Biochemist: The target is a Bifidobacterium type I restriction enzyme R protein N-terminal domain-containing protein: MSNTGFKVRFDENGDIVDILGGGCLKSTPEEKVRQRFIETLINEYHYPANTIRREVPIQHGSKELRDKDGNPVRADIVVYASKAACLNRDQGKINFVVECKQVRRRAGRRGENHP

The starting antibody Fv, numbered sequentially along its heavy (HC) and light (LC) chains, is: VH: EVQLVQSGAEVKKPGASVKVSCKASGYTFTKSYMYWVRQAPGQGLEWIGEILPGRGNTNFNEKFKSRATLTVDTSTSTAYLELSSLRSEDTAVYYCARSSRYDYWGQGTLVTVSS VL: DIQMTQSPSSLSASVGDRVTITCKASQNILFQLAWFQQKPGKAPKGLIYSAKKLASGVPSRFSGSGSGTDFTLTISSLQPEDFATYYCQQYIGTVITFGQGTKVEIK

Modelled complex:
């Protein structure tokens, strides 16, 4: 097994170097989870990096889908069927979508665990 | 002002070890990767490895992994490269460097390995 | 490891010329490509990161382009202080690698 995998790195401010775009992103808990999952998709599941996009607006027909508050609905990660589908953001050729959730330990877990 | 100040030139015999220091100032030492790069006379740049000082995580070029050790002293904001089992081919200028966006390099440390 | 190959190995040009240096990666590195300038006897200096973004303090005559495997550094109007060796570097892999360098000589 070769060590040719991709690696999430941090810049001089401690912000994330976006594995996909190469620019810098604020190091929020949500973005850390998204970047680590993209790293896993590439390194462990072997999806080509050029088939993956982050924070993709979801379309219904020709119209951008919006939530109850009027905000655009975005998929956290989209894996397309091909690099051409990814380049064109072809929603009809999505392989799958990932929604990333941050898991936090509650303060009460210091002896108050609940099933 | 960001500065990376390296230790002075070293002359070593084959089989010895060398430890090069890199004192950082003007930024948060613990939050960004520090890498080590060398350049043999008349040659290009060769990445040795990296360390994230706040966590101690390291990655190495496989060529050096068995002989190179990267450490830090966070109380003095100093990074160290130790290279053991020196050979004449290890004669080079050794640089510490930080991050790609606000790129800073030490002045270099010449290590000469000769009998 | 991701191999980075630069072209040409060297070139000569006059002040005011447009200079183009290319860098090819052995596999897709997306946009995680940096360019460095090194003058004789000096440490390298970062010029471009993220394939096309200028580092702080770098003159606007320097520009970068490309993505994936094919990248270009352009100097729009060569100045006497641009005599140097230029290196590309990928930073997406677990192992960081540099191109072999391109020496730019001023006539």

Structural biologist: All structures and binding effects here are computed, not measured.

Biochemist: What's the binding verdict on HC R101Y?

Structural biologist: This CDR-H3 arginine forms salt bridges with target D11 and E12. The prediction is unfavorable: much weaker binding. No reliable pose emerges, probably because tyrosine cannot supply the charge that pairs with those acids.

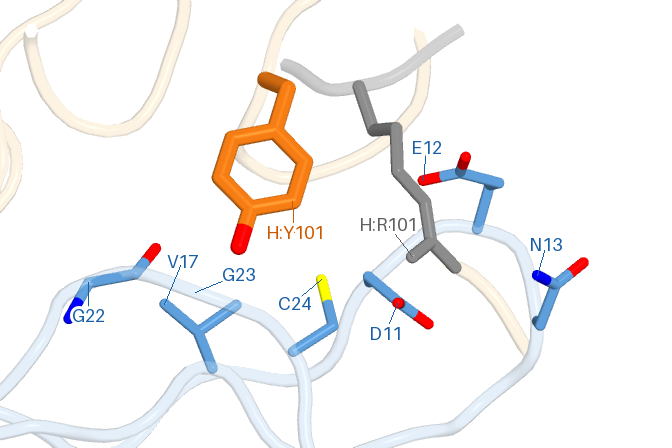
HC R101Y is overlaid on the earlier pose, old side chain gray and new orange, with target residues including D11 and E12 in blue. Dashes in these pictures mark polar contacts in a single prediction; the text goes by what most predictions agree on, which may be fewer bonds.

Biochemist: Does LC Q27F improve binding to the target?

Structural biologist: This CDR-L1 glutamine only grazes target T4 and F6. No, predicted binding is far worse. The docking becomes uncertain, and such light contacts don't explain why.

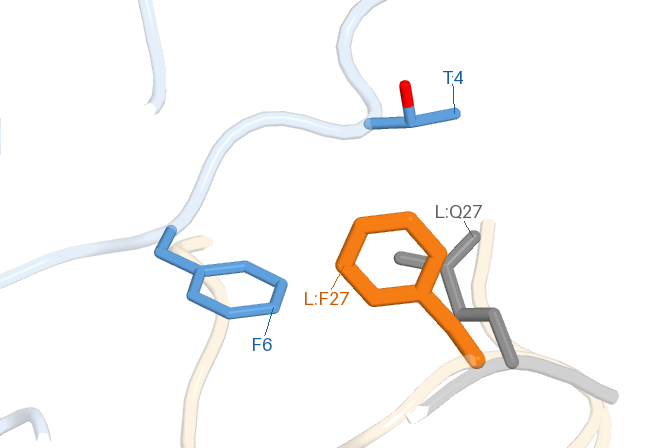
LC Q27F is overlaid on the earlier pose beside target T4 and F6.

Biochemist: Is HC Y33D + LC T94I enhancing, neutral or detrimental?

Structural biologist: HC Y33, in CDR-H1, hydrogen-bonds to target K7 and rests against K7 and R9. LC T94, in CDR-L3, hydrogen-bonds to target G5 and R9. The pair is predicted to be enhancing and becomes the incumbent.

LC I94 keeps its backbone bonds and adds packing against target N3 and G5. HC D33 just brushes target R9 and F10, while target K7 trades its HC N59 contact for a salt bridge with HC E50. Better packing or charge pairing could be responsible, but neither mutation is isolated.

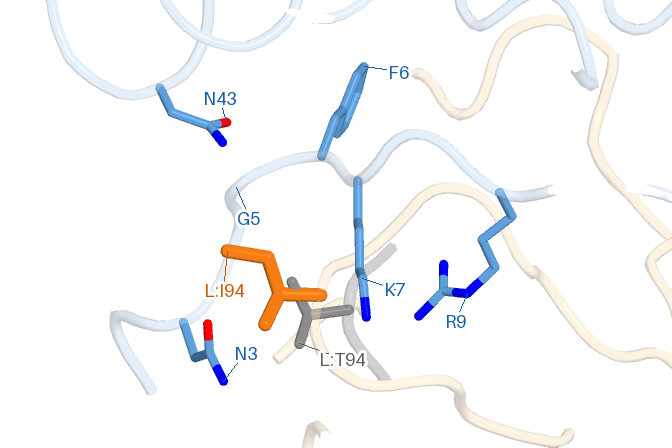
LC T94I is shown with target N3, G5 and R9.

Biochemist: Does HC Y35D + LC K53R do anything to binding at all?

Structural biologist: HC Y35 in CDR-H1 skims target R9, and LC K53 in CDR-L2 skims target G23. Yes, the pair greatly weakens modelled binding, leaving no dependable pose. Losing the aromatic ring might undermine loop support, though either mutation could be at fault.

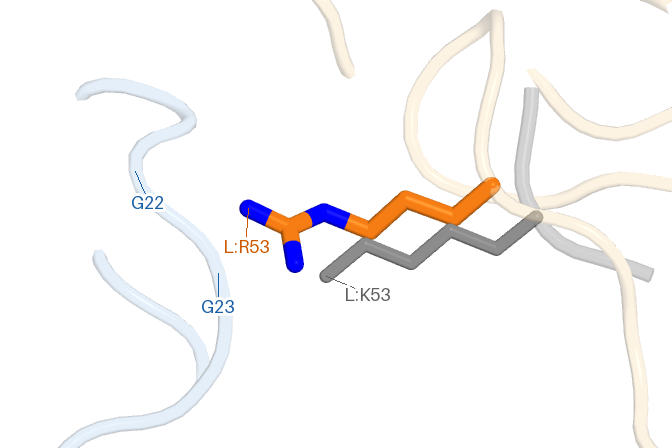
LC K53R is shown with target G22 and G23.

Biochemist: Does LC G93W make this a better binder?

Structural biologist: This CDR-L3 glycine's backbone hydrogen-bonds to target R9. No, a much worse one is predicted. The complex is poorly defined, perhaps because the loop cannot accommodate a side chain here.

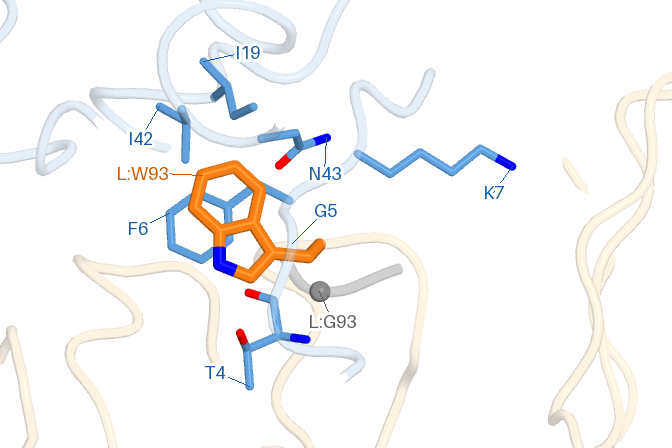
LC G93W is overlaid on the earlier pose near target G5, F6 and K7.

Biochemist: What's the verdict on HC R101E?

Structural biologist: In the incumbent, this arginine pairs with target E12. Unfavorable: much weaker computed binding, with no convincing pose. Glutamate probably repels that acid, and the tyrosine result also suggests that losing the positive charge is costly.

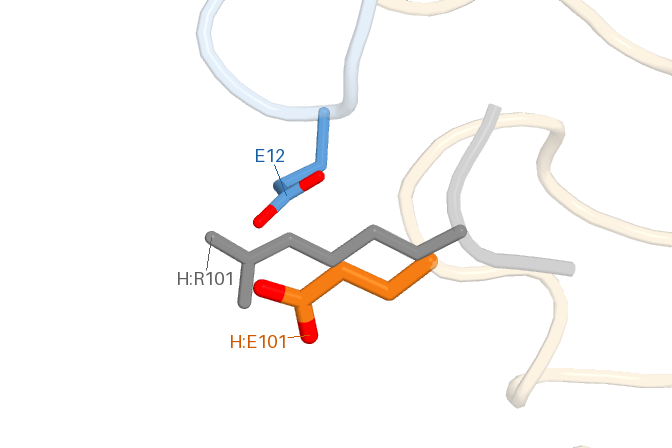
HC R101E is overlaid on the earlier pose beside target E12.

Biochemist: Does HC S32K + LC I92V improve binding?

Structural biologist: HC S32 in CDR-H1 lies against target E12. LC I92 in CDR-L3 contacts target F6 and I19 and shares a backbone hydrogen bond with K7. No, predicted binding is far worse, and the placement is unreliable. Lysine may be too long despite its complementary charge, but this trial cannot separate the mutations.

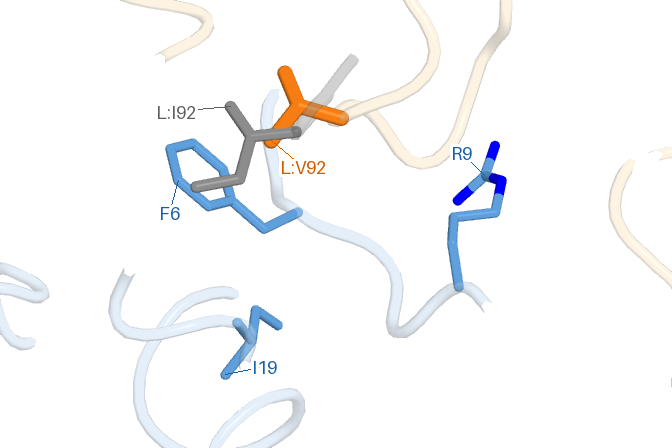
LC I92V is shown with target F6, R9 and I19.

Biochemist: How would you classify HC E50S + LC F31W?

Structural biologist: HC E50 in CDR-H2 forms salt bridges with target K7 and R9, and LC F31 in CDR-L1 rests on target G21. The prediction is strongly detrimental. No clear binding mode remains; lost charge pairing or tryptophan's bulk could each explain that.

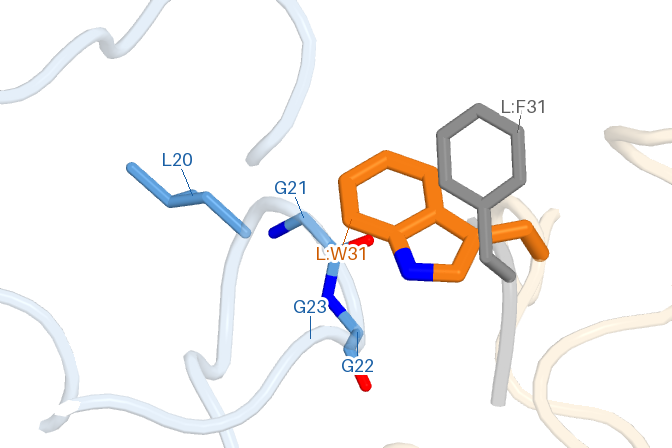
LC F31W is overlaid on the earlier pose beside target L20 through G23.

Biochemist: Does HC E50W do anything to binding?

Structural biologist: That replaces the same partner of target K7 and R9, now alone. Yes, it sharply weakens predicted binding, with no trustworthy pose. Both replacements remove the acid, suggesting that its charge matters.

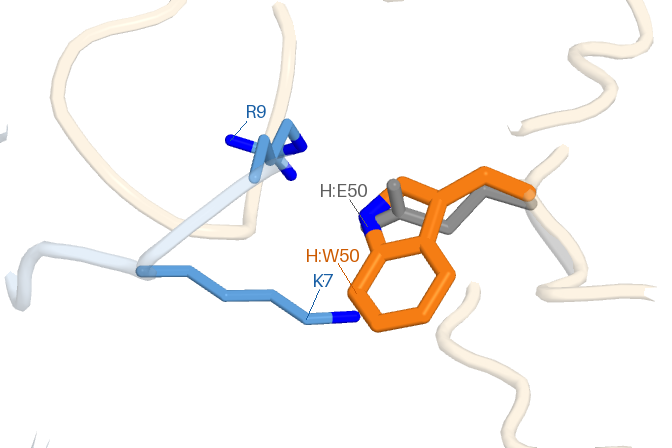
HC E50W is overlaid on the earlier pose beside target K7 and R9.

Biochemist: Does LC V95Y make a better binder?

Structural biologist: This CDR-L3 valine has no consistent target contact. No, a worse one is expected. Tyrosine reaches target N3, so the contacts don't account for the decline.

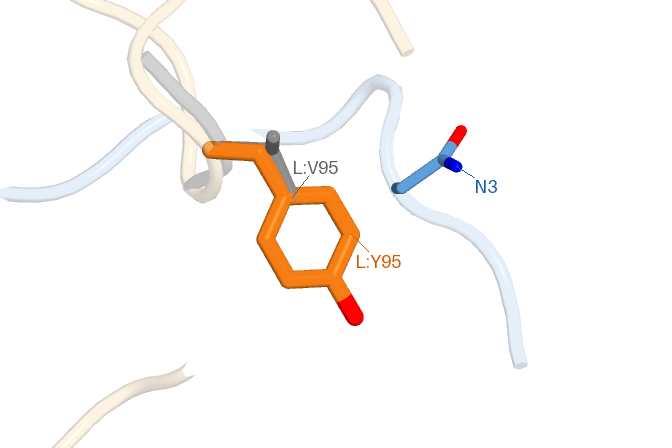
LC V95Y is shown with target N3.

Biochemist: What's the binding verdict on LC G93A?

Structural biologist: This is again the glycine whose backbone holds target R9. Unfavorable: far weaker modelled binding. Even a methyl group leaves the docking uncertain. Together with tryptophan, that suggests very little room, or a backbone shape that requires glycine.

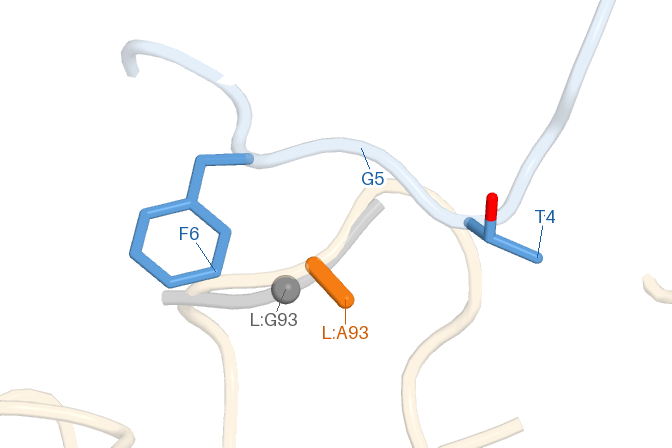
LC G93A is shown with target T4, G5 and F6.

Biochemist: Does LC Y91W improve binding?

Structural biologist: This CDR-L3 tyrosine also hydrogen-bonds to target R9 through its backbone. No, computed binding is much worse. There is no settled pose to inspect, but the larger ring may displace that backbone.

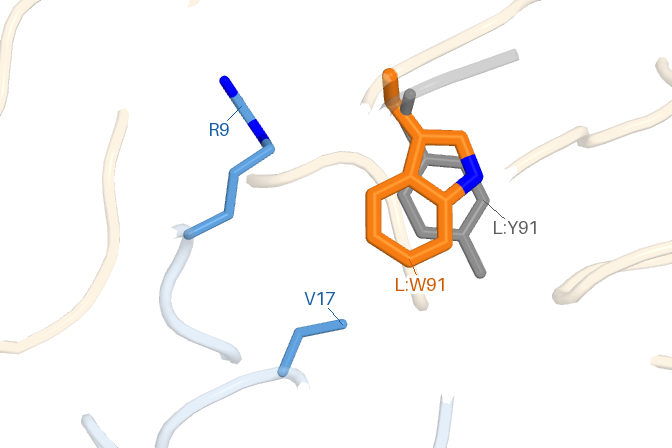
LC Y91W is shown with target R9 and V17.

Biochemist: Is LC F31N enhancing, neutral or detrimental?

Structural biologist: The phenylalanine sits against target G21. The mutation is predicted to be strongly enhancing and joins the incumbent. Asparagine keeps that contact and adds a hydrogen bond to the glycine's backbone. A small amide plausibly suits this glycine-rich stretch better than an aromatic ring. Elsewhere, HC N59 regains target K7, and the backbone of LC D1 bonds to target S2.

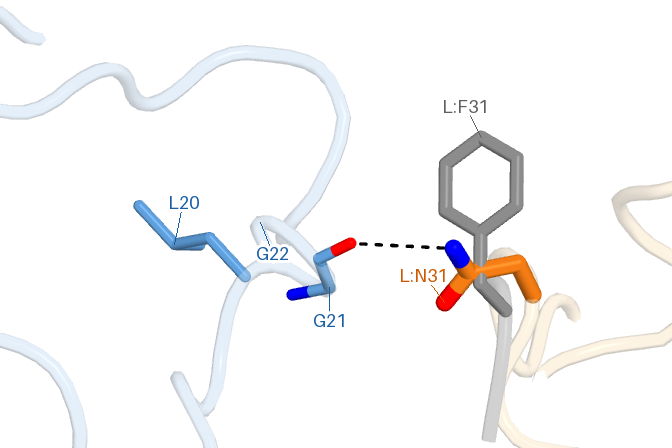
LC F31N is shown with target L20, G21 and G22.

Biochemist: Does LC I92V alone do anything to binding?

Structural biologist: The isoleucine touches target F6 and I19, with a backbone bond to K7. Yes, it strengthens predicted binding and is carried forward. Valine loses target I19 but keeps the rest, while LC Q32 gains a bond to that residue's backbone and contact with target G21. The shorter side chain may let CDR-L1 settle closer. This points to HC S32K as the earlier pair's problem, although LC N31 is absent from that variant.

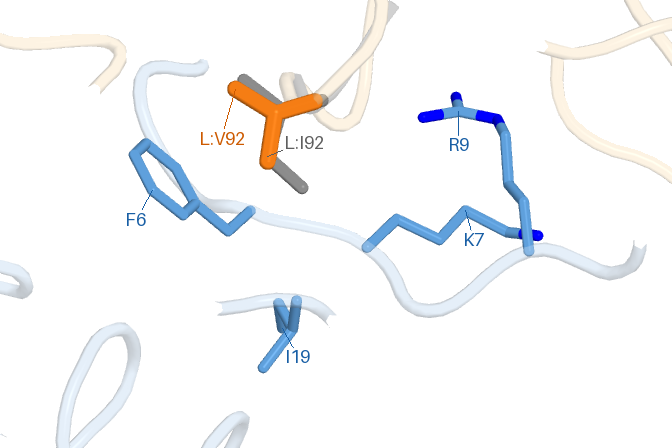
LC I92V is shown with target F6, K7, R9 and I19.

Biochemist: Does HC S99Q make this a better binder?

Structural biologist: In the incumbent, this CDR-H3 serine has no persistent target contact. No, predicted binding is about the same, so serine stays. Glutamine finds no stable partner either, which may explain the indifference, though HC R101 picks up target C24.

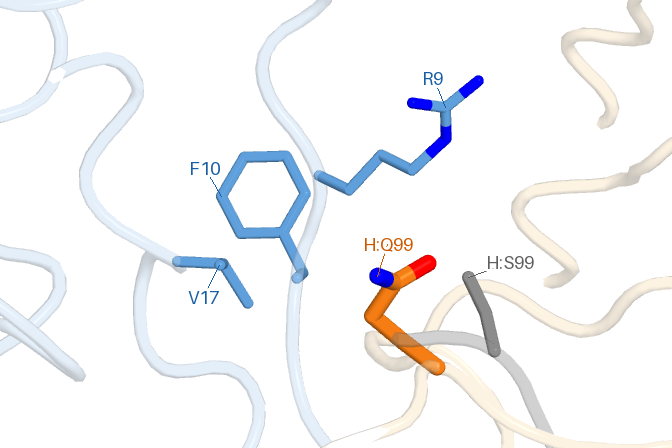
HC S99Q is shown with target R9, F10 and V17.

Biochemist: Which design comes out best?

Structural biologist: The one carrying HC Y33D + LC F31N + LC I92V + LC T94I, predicted to bind far better than the start: VH: EVQLVQSGAEVKKPGASVKVSCKASGYTFTKSDMYWVRQAPGQGLEWIGEILPGRGNTNFNEKFKSRATLTVDTSTSTAYLELSSLRSEDTAVYYCARSSRYDYWGQGTLVTVSS VL: DIQMTQSPSSLSASVGDRVTITCKASQNILNQLAWFQQKPGKAPKGLIYSAKKLASGVPSRFSGSGSGTDFTLTISSLQPEDFATYYCQQYVGIVITFGQGTKVEIK

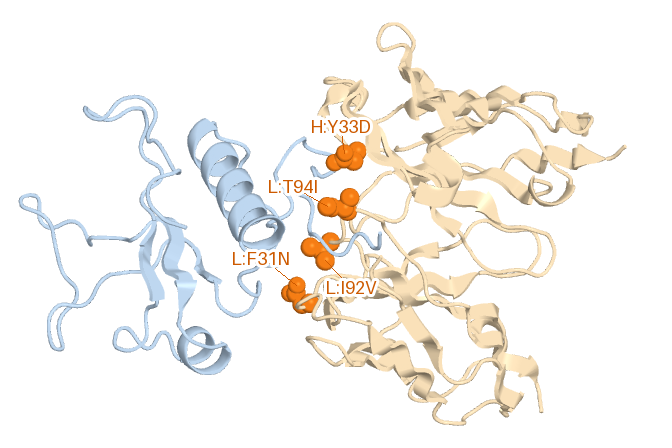
The final complex shows the target in pale blue and the binder in pale orange, with mutated side chains as orange spheres.

Biochemist: What does this target want from a binder?

Structural biologist: The predictions favor a CDR-L3 backbone that hydrogen-bonds to target G5, K7 and R9, supported by LC Y91, compact V92 and G93. They favor small, polar LC N31 against the backbone of target G21, and acidic HC E50 facing target R9. Acidic HC D33 and hydrophobic LC I94 are supported only as a pair.

They also favor keeping LC Q27, which bonds to target T4 in the final model, and positive HC R101, although its earlier salt bridges are absent there. They argue against removing the charges at HC 50 or 101, adding a side chain at LC 93, introducing bulkier aromatics at LC 27, 91 or 95, and probably placing lysine at HC 32.